Q: The target is the RsbT co-antagonist protein RsbRD N-terminal domain-containing protein, and the binder is an 83-residue minibinder.

Target sequence: MAGPINIDPTKPPRREPEFGTATTSDVQPFLGIMRVLREATVAPAFTRLLTDDVQVDDEVPLAHIFEEISTLAVHGLIAEDLLFDAFAIDIYWERLKHRVQAVREKSEHPKFCENFEICANLARAYREGRPSKLAYRAPA

Starting binder: PKFANGQTRAELVAELEREKAKMVDFFSAAAAIVPESDAESFFESGNPAASWGQNLTKKDILQMRDNVKASFDRWIPIVRAAN

Backbone model:
């Protein structure tokens, strides 16, 4: 269960979320995430997450998927601003965190979905701090 | 230069346009099954950590759609201009 990062999720992230760091090398991982979320085995659960109709059998699979996606961002394998612009990771975490907590308590995995939680905190800070896209201009 | 999987810039832009349309359709379909509500939207309420995410409204799902669309709309010109 030991991951490379042991971050306290109740504290501000160790760093600020990043803005404008995505490059064209992030595009293929981004498309891969979109395709996973639309796969026949995933899309119904993700739709139920979005529409406030999550079933108990959806919760652990969804948490695993967002843990895997979040691990990419935490380890710098996808630019987080690309991820957070497209996906409300913080909202998904709020909808699933009760299940994550239950799994942590009932198993020998007390750090289950730590990257998902870290990424949710970063995504919230990103949304609160990002420049307005409606008036975006090239830097001077 | 070509991207890591051997795609040309034009091919990647076309793929991005197709994926944009698919993601917009996906979120639009999800929003369509949620009734309109007078409840306060999560995205409009600032930081209501205690109850957010439990009562996403149709407006919130449409905002998620628009965020995904905006991400694609930001990326497509970047990819088109990459050289």
């Amino acid at each position: 269960m030991a991951g490379p990062i042991n971050i306290d999720p109740t504290k501000p992230p160790r760093r600020e979320p990043e803005f404008g760091t995505a490059t064209t090398s992030d595009v293929q991982p981004f498309l891969g995430i979109m395709r996973v979320l639309r796969e026949a085995t995933v899309a119904p659960a993700f739709t139920r997450l979005l529409t406030d109709d999550v079933q108990v059998d959806d919760e652990v699979p969804l948490a695993h998927i967002f843990e895997e996606i979040s691990t990419l961002a935490v380890h710098g394998l996808i630019a987080e601003d690309l991820l957070f612009d497209a996906f409300a990771i913080d909202i998904y975490w709020e909808r699933l965190k009760h299940r994550v907590q239950a799994v942590r308590e009932k198993s020998e995995h007390p750090k289950f979905c730590e990257n998902f939680e870290i990424c949710a905190n970063l995504a919230r800070a990103y949304r609160e701090g990002r420049p307005s896209k409606l008036a975006y201009r090239a830097p001077a | 230069p070509k991207f890591a999987n051997g795609q040309t810039r034009a091919e990647l832009v076309a793929e991005l346009e197709r994926e944009k349309a698919k993601m917009v359709d996906f979120f639009s379909a999800a929003a369509a099954i949620v009734p309109e509500s007078d409840a306060e939207s999560f995205f409009e309420s600032g930081n209501p950590a205690a109850s957010w995410g439990q009562n996403l409204t149709k407006k919130d799902i449409l905002q998620m759609r628009d965020n995904v669309k905006a991400s694609f709309d930001r990326w497509i010109p970047i990819v088109r201009a990459a050289n």

How does this design sit?

A: Binder helix 1 runs along target V27, L31, M34 and F46, with its glutamates pairing with target R35 and R38. The middle loops cover target I91, and helix 3 lies against target F30, L82 and A86. These structures, like every effect on binding here, come from a predictive model and are not measurements.

Q: What does F27L do, in helix 1?

A: It is predicted to bind worse, so the start remains the incumbent, the best design so far. Binder F27 rests against target F46 and L50, and leucine may lack the reach. The mutant has no reliable placement.

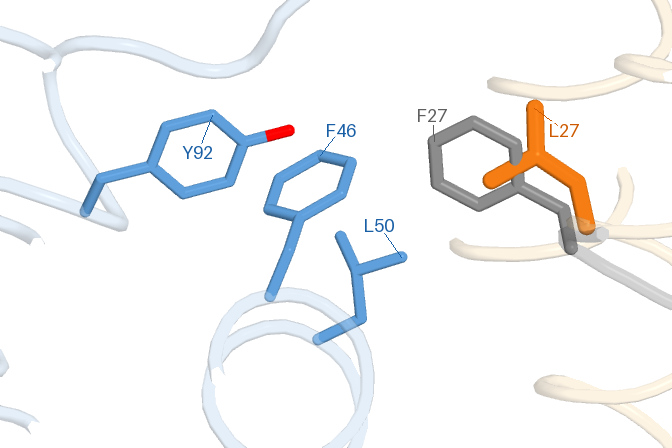
F27L near target F46 and L50, with the old side chain gray, the new one orange and target residues blue. In every panel, a dashed line is a polar contact in that particular model; the text follows the consensus of the predictions, so the two can differ.

Q: And K22I+A30G, in the same helix?

A: Predicted affinity decreases. Binder K22 lies against target R38 despite their like charges, while A30 grazes target T47, L50 and T51. Glycine may loosen the helix, but the pose is uncertain and neither replacement can be singled out.

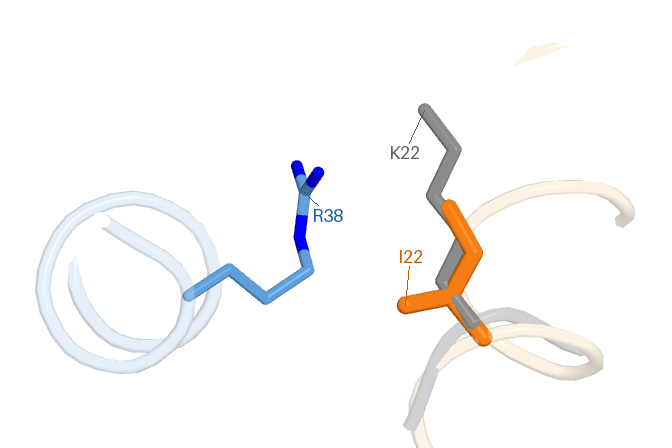
K22I beside target R38.

Q: What about K22D?

A: This mutant is inferior by the score. Aspartate could in principle attract target R38, yet no convincing complex forms. Packing by lysine's long chain may matter more than its charge.

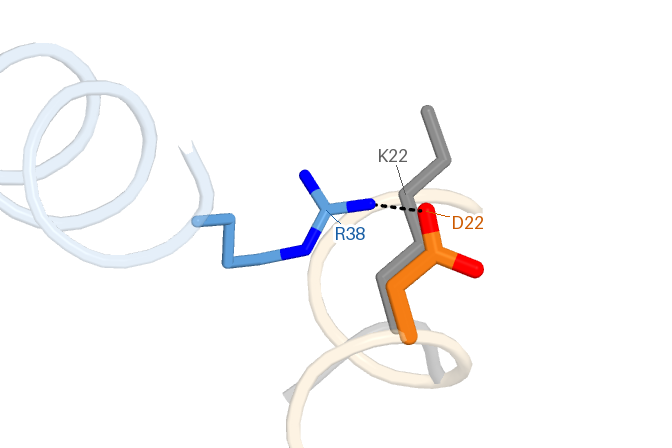
K22D beside target R38.

Q: How does L12M+E19R fare?

A: It is less likely to bind, by the model. In helix 1, L12 touches target V27, and E19 forms salt bridges with target R35 and R38. Arginine there would plausibly be repelled, though the pose is unresolved and methionine may contribute.

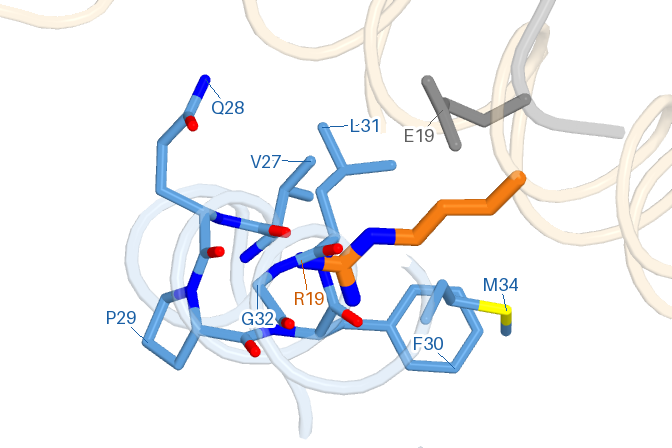
E19R laid onto the earlier design's pose, near target V27, L31 and M34.

Q: What of the loop replacements N5D+F42L?

A: Together they are predicted to be harmful. Binder N5 only brushes target Q28, whereas F42 presses on target I91 and R127. Losing the ring is a possible cause, but there is no dependable pose to check.

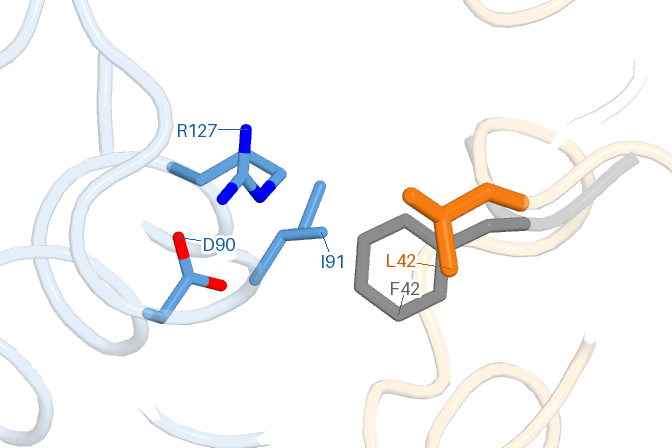
F42L near target D90, I91 and R127.

Q: And W52Y, in helix 2?

A: It is predicted to bind far better and becomes the incumbent. Tryptophan lies against target E94 and R124. Tyrosine keeps those contacts, adds packing on target D90 and I91, hydrogen-bonds to D90 and makes a backbone hydrogen bond with target R95. A smaller ring tipped with a hydroxyl seems to suit this partly acidic site. Nearby, binder Q54, N55 and L56 gain contacts too.

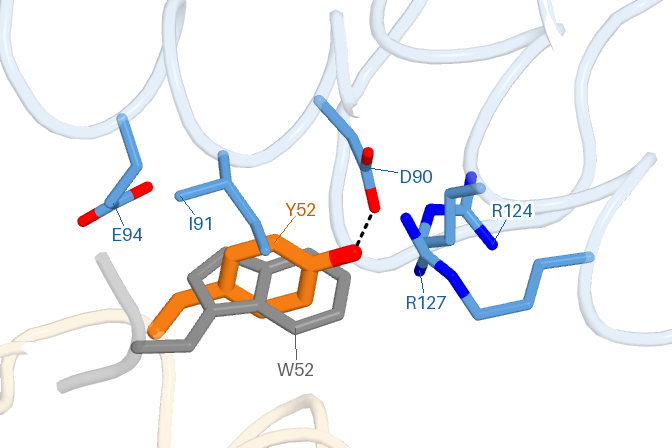
W52Y among target D90, I91, E94 and R124.

Q: With Y52 carried forward, what does E19Q+I78M do?

A: Predicted affinity decreases sharply. Neutral glutamine cannot keep E19's salt bridges to target R35 and R38, which may explain why no firm pose emerges. However, I78 in helix 3, which touches target A138, changes too.

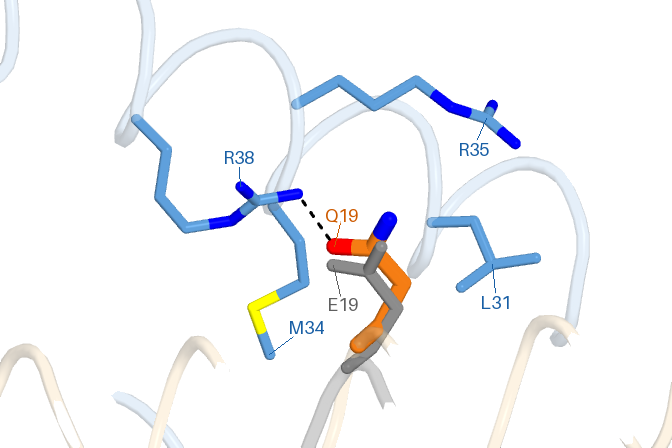
E19Q near target L31, R35 and R38.

Q: How about V34P+S71K?

A: That mutant is far inferior by the score. In the loop, proline touches target T51 as valine does. In helix 3, lysine turns serine's glancing contacts into packing on target L82 and a salt bridge with target D85. Binder F43, L56 and I61 lose contacts, however, perhaps outweighing that gain.

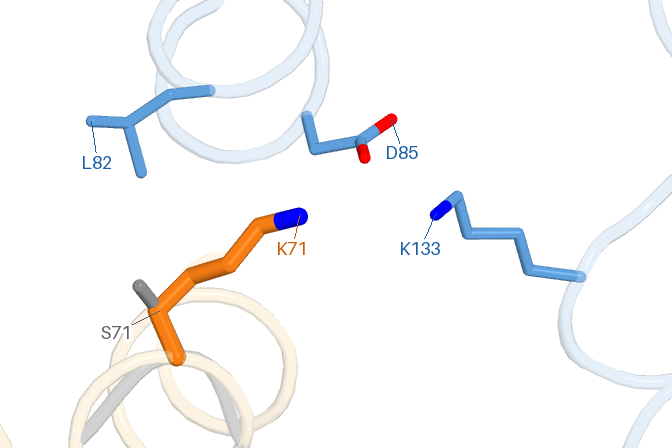
S71K near target L82, D85 and K133, with the old binder laid onto the new pose.

Q: What happens with E15P?

A: It is predicted to bind much worse. Binder E15 leans on target L31 and pairs with target R35. Proline removes the charge and probably distorts helix 1, and the model cannot place the mutant reliably.

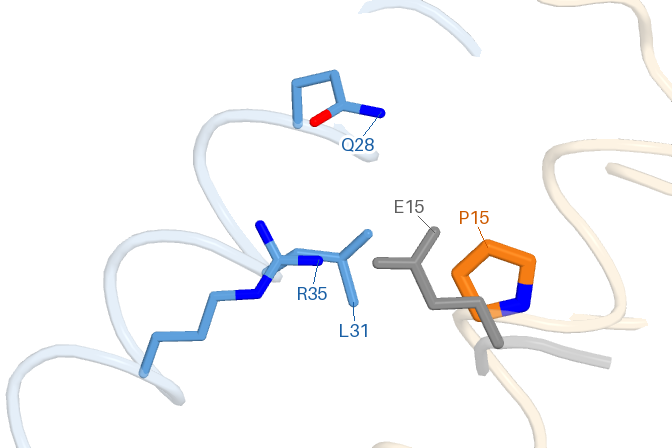
E15P near target Q28, L31 and R35.

Q: And N5L?

A: The replacement is predicted to be harmless, but is not kept. This loop position loses its faint touch on target Q28, and leucine finds no steady partner, suggesting it matters little.

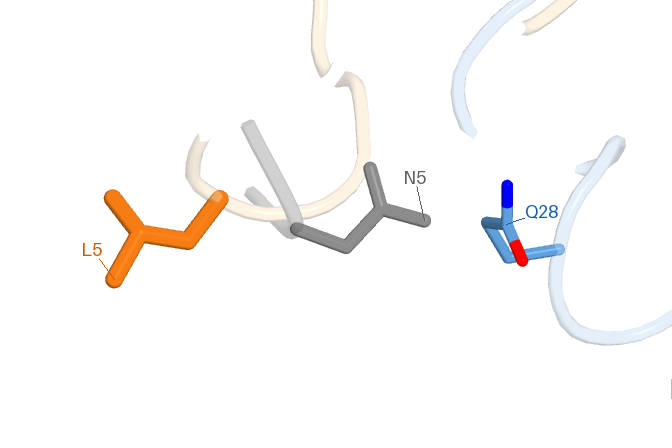
N5L beside target Q28.

Q: What does K22S do?

A: The mutant is far less likely to bind, by the model, and its pose is uncertain. Like aspartate and isoleucine, serine is shorter than lysine, again suggesting that reach along target R38 counts.

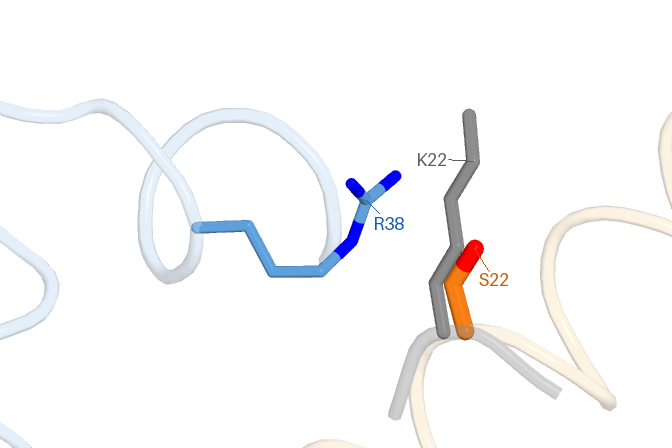
K22S beside target R38.

Q: How does M23I+L56V compare?

A: Predicted affinity decreases steeply. In helix 1, M23 nestles against target M34 and R38. Loop residue L56 touches target L50 and I91 and has a backbone hydrogen bond with target D52. Beta-branched replacements may fit poorly, but the mutant's placement is unclear and their effects cannot be separated.

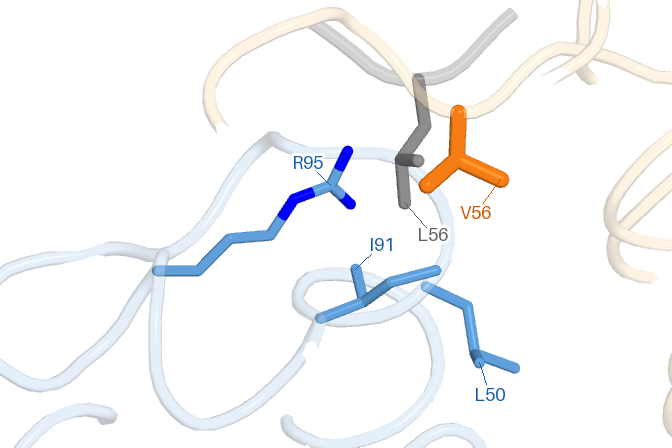
L56V near target L50, I91 and R95.

Q: And M23Y alone?

A: It is predicted to be very harmful. No trustworthy pose results, but a rigid, polar-tipped ring may adapt to target M34 and R38 less well than flexible methionine.

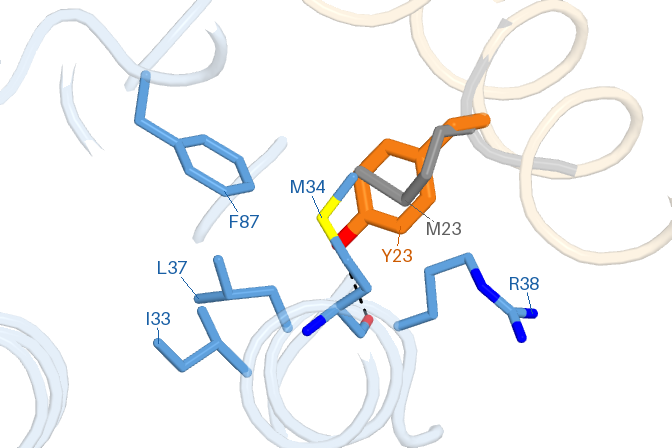
M23Y near target M34, L37, R38 and F87.

Q: What about F27M+W75V?

A: Predicted affinity increases greatly, making this the incumbent. Binder M27 keeps target L50 but gives up target F46. In helix 3, valine keeps target L82 and trades target A22 for F30. The smaller side chain may let that helix settle: binder V68 gains target M34, S71 hydrogen-bonds to the backbone of target A86, and R74 pairs with target D81. Some contacts elsewhere lapse, and this mutant alone cannot apportion the credit.

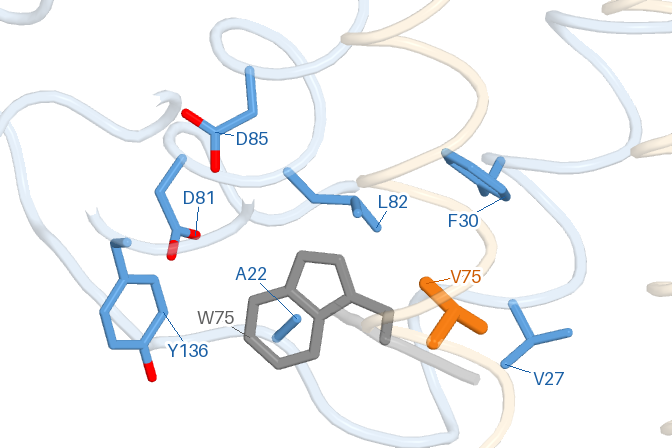
W75V near target A22, F30 and L82.

Q: With M27, Y52 and V75 in place, what does I33L do?

A: Predicted affinity is about unchanged, and the incumbent stays. Either side chain at this helix 1 position merely skims target T47, so little seems at stake.

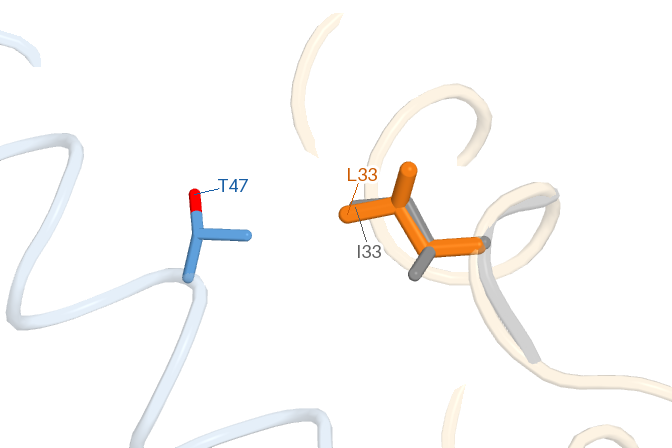
I33L beside target T47.

Q: And M23W?

A: It is predicted to bind worse. Tryptophan retains target M34 and R38 and also reaches target L37, F46 and F87. Yet binder L56 loses its bond to target D52, and I61 leaves target L50 and T51, so the bulk may displace other parts of the binder.

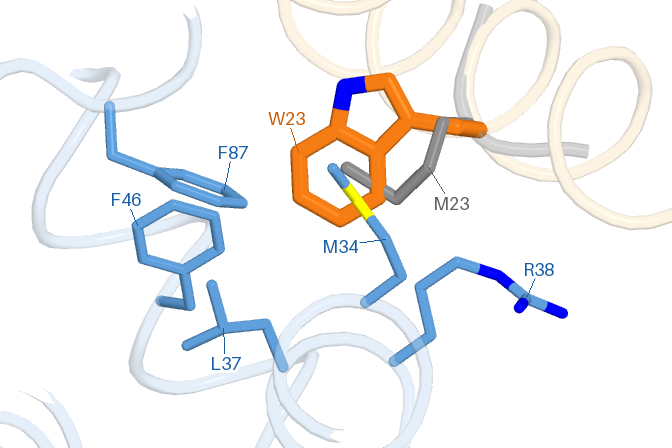
M23W among target M34, L37, R38, F46 and F87.

Q: What does the reversal M27F show?

A: It is about level by the score, so M27 stays. Phenylalanine regains target F46 alongside L50, with no net benefit. Since either residue serves, W75V appears responsible for the earlier pair's gain.

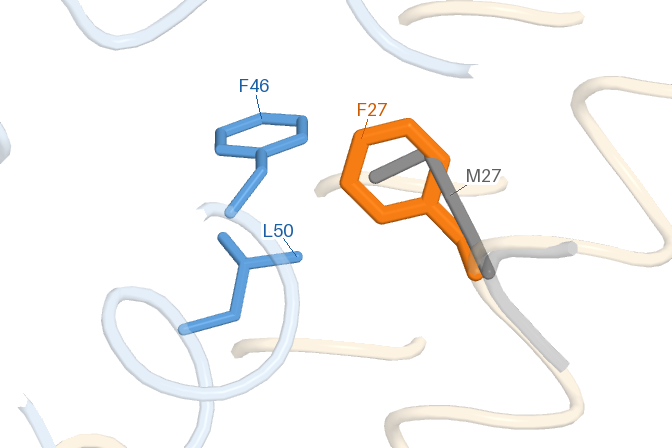
M27F near target F46 and L50.

Q: How does F26W fare, in helix 1?

A: It is inferior by the score. Tryptophan preserves phenylalanine's packing on target R38, A43 and F46 and adds a hydrogen bond to target T47. Binder E19 loses packing on target R35, but the contacts do not clearly explain the decline.

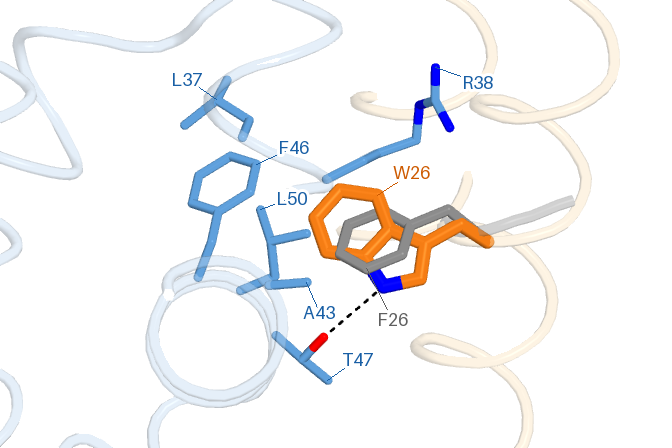
F26W near target R38, A43, F46 and T47.

Q: And V68I, in helix 3?

A: It is predicted to bind about as well, and is not kept. Isoleucine adds target F87 to valine's contacts with target M34 and A86. Losses elsewhere, including binder S71's hydrogen bond, may offset that.

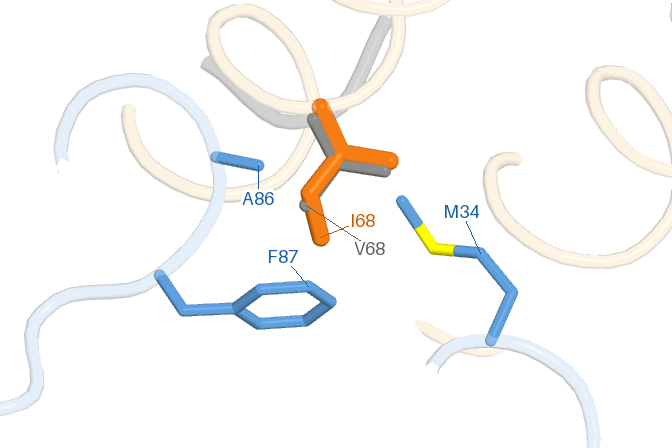
V68I near target M34, A86 and F87.

Q: Which design is best overall?

A: The one carrying F27M+W52Y+W75V. It is predicted to bind far better than the start, with a confidently modelled interface.

Final binder: PKFANGQTRAELVAELEREKAKMVDFMSAAAAIVPESDAESFFESGNPAASYGQNLTKKDILQMRDNVKASFDRVIPIVRAAN

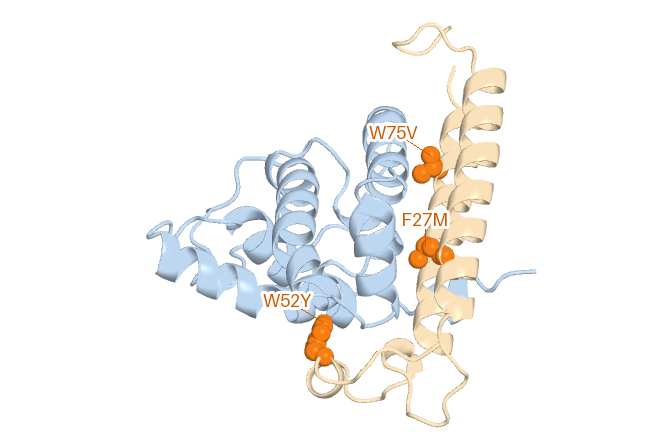
The final complex, with the target pale blue, the binder pale orange and side chains differing from the start as orange spheres.

Q: What does this target want from a binder?

A: The predictions most clearly favor tyrosine at binder position 52, bonding to target D90, and a compact hydrophobic residue at 75, against target F30 and L82. In helix 1, they favor glutamates at 15 and 19 facing the target's arginines, long lysine at 22, flexible methionine at 23, phenylalanine at 26, and methionine or phenylalanine at 27. Binder F42 and L56 seem worth keeping over target I91, although their evidence, like E19's, comes from paired replacements. Binder positions 5, 33 and 68 tolerate some change.

The predictions disfavor proline at 15, shorter side chains at 22, leucine at 27, aromatic rings at 23 and tryptophan at 26. Extra local contacts need not raise predicted affinity, especially when others are lost across the interface.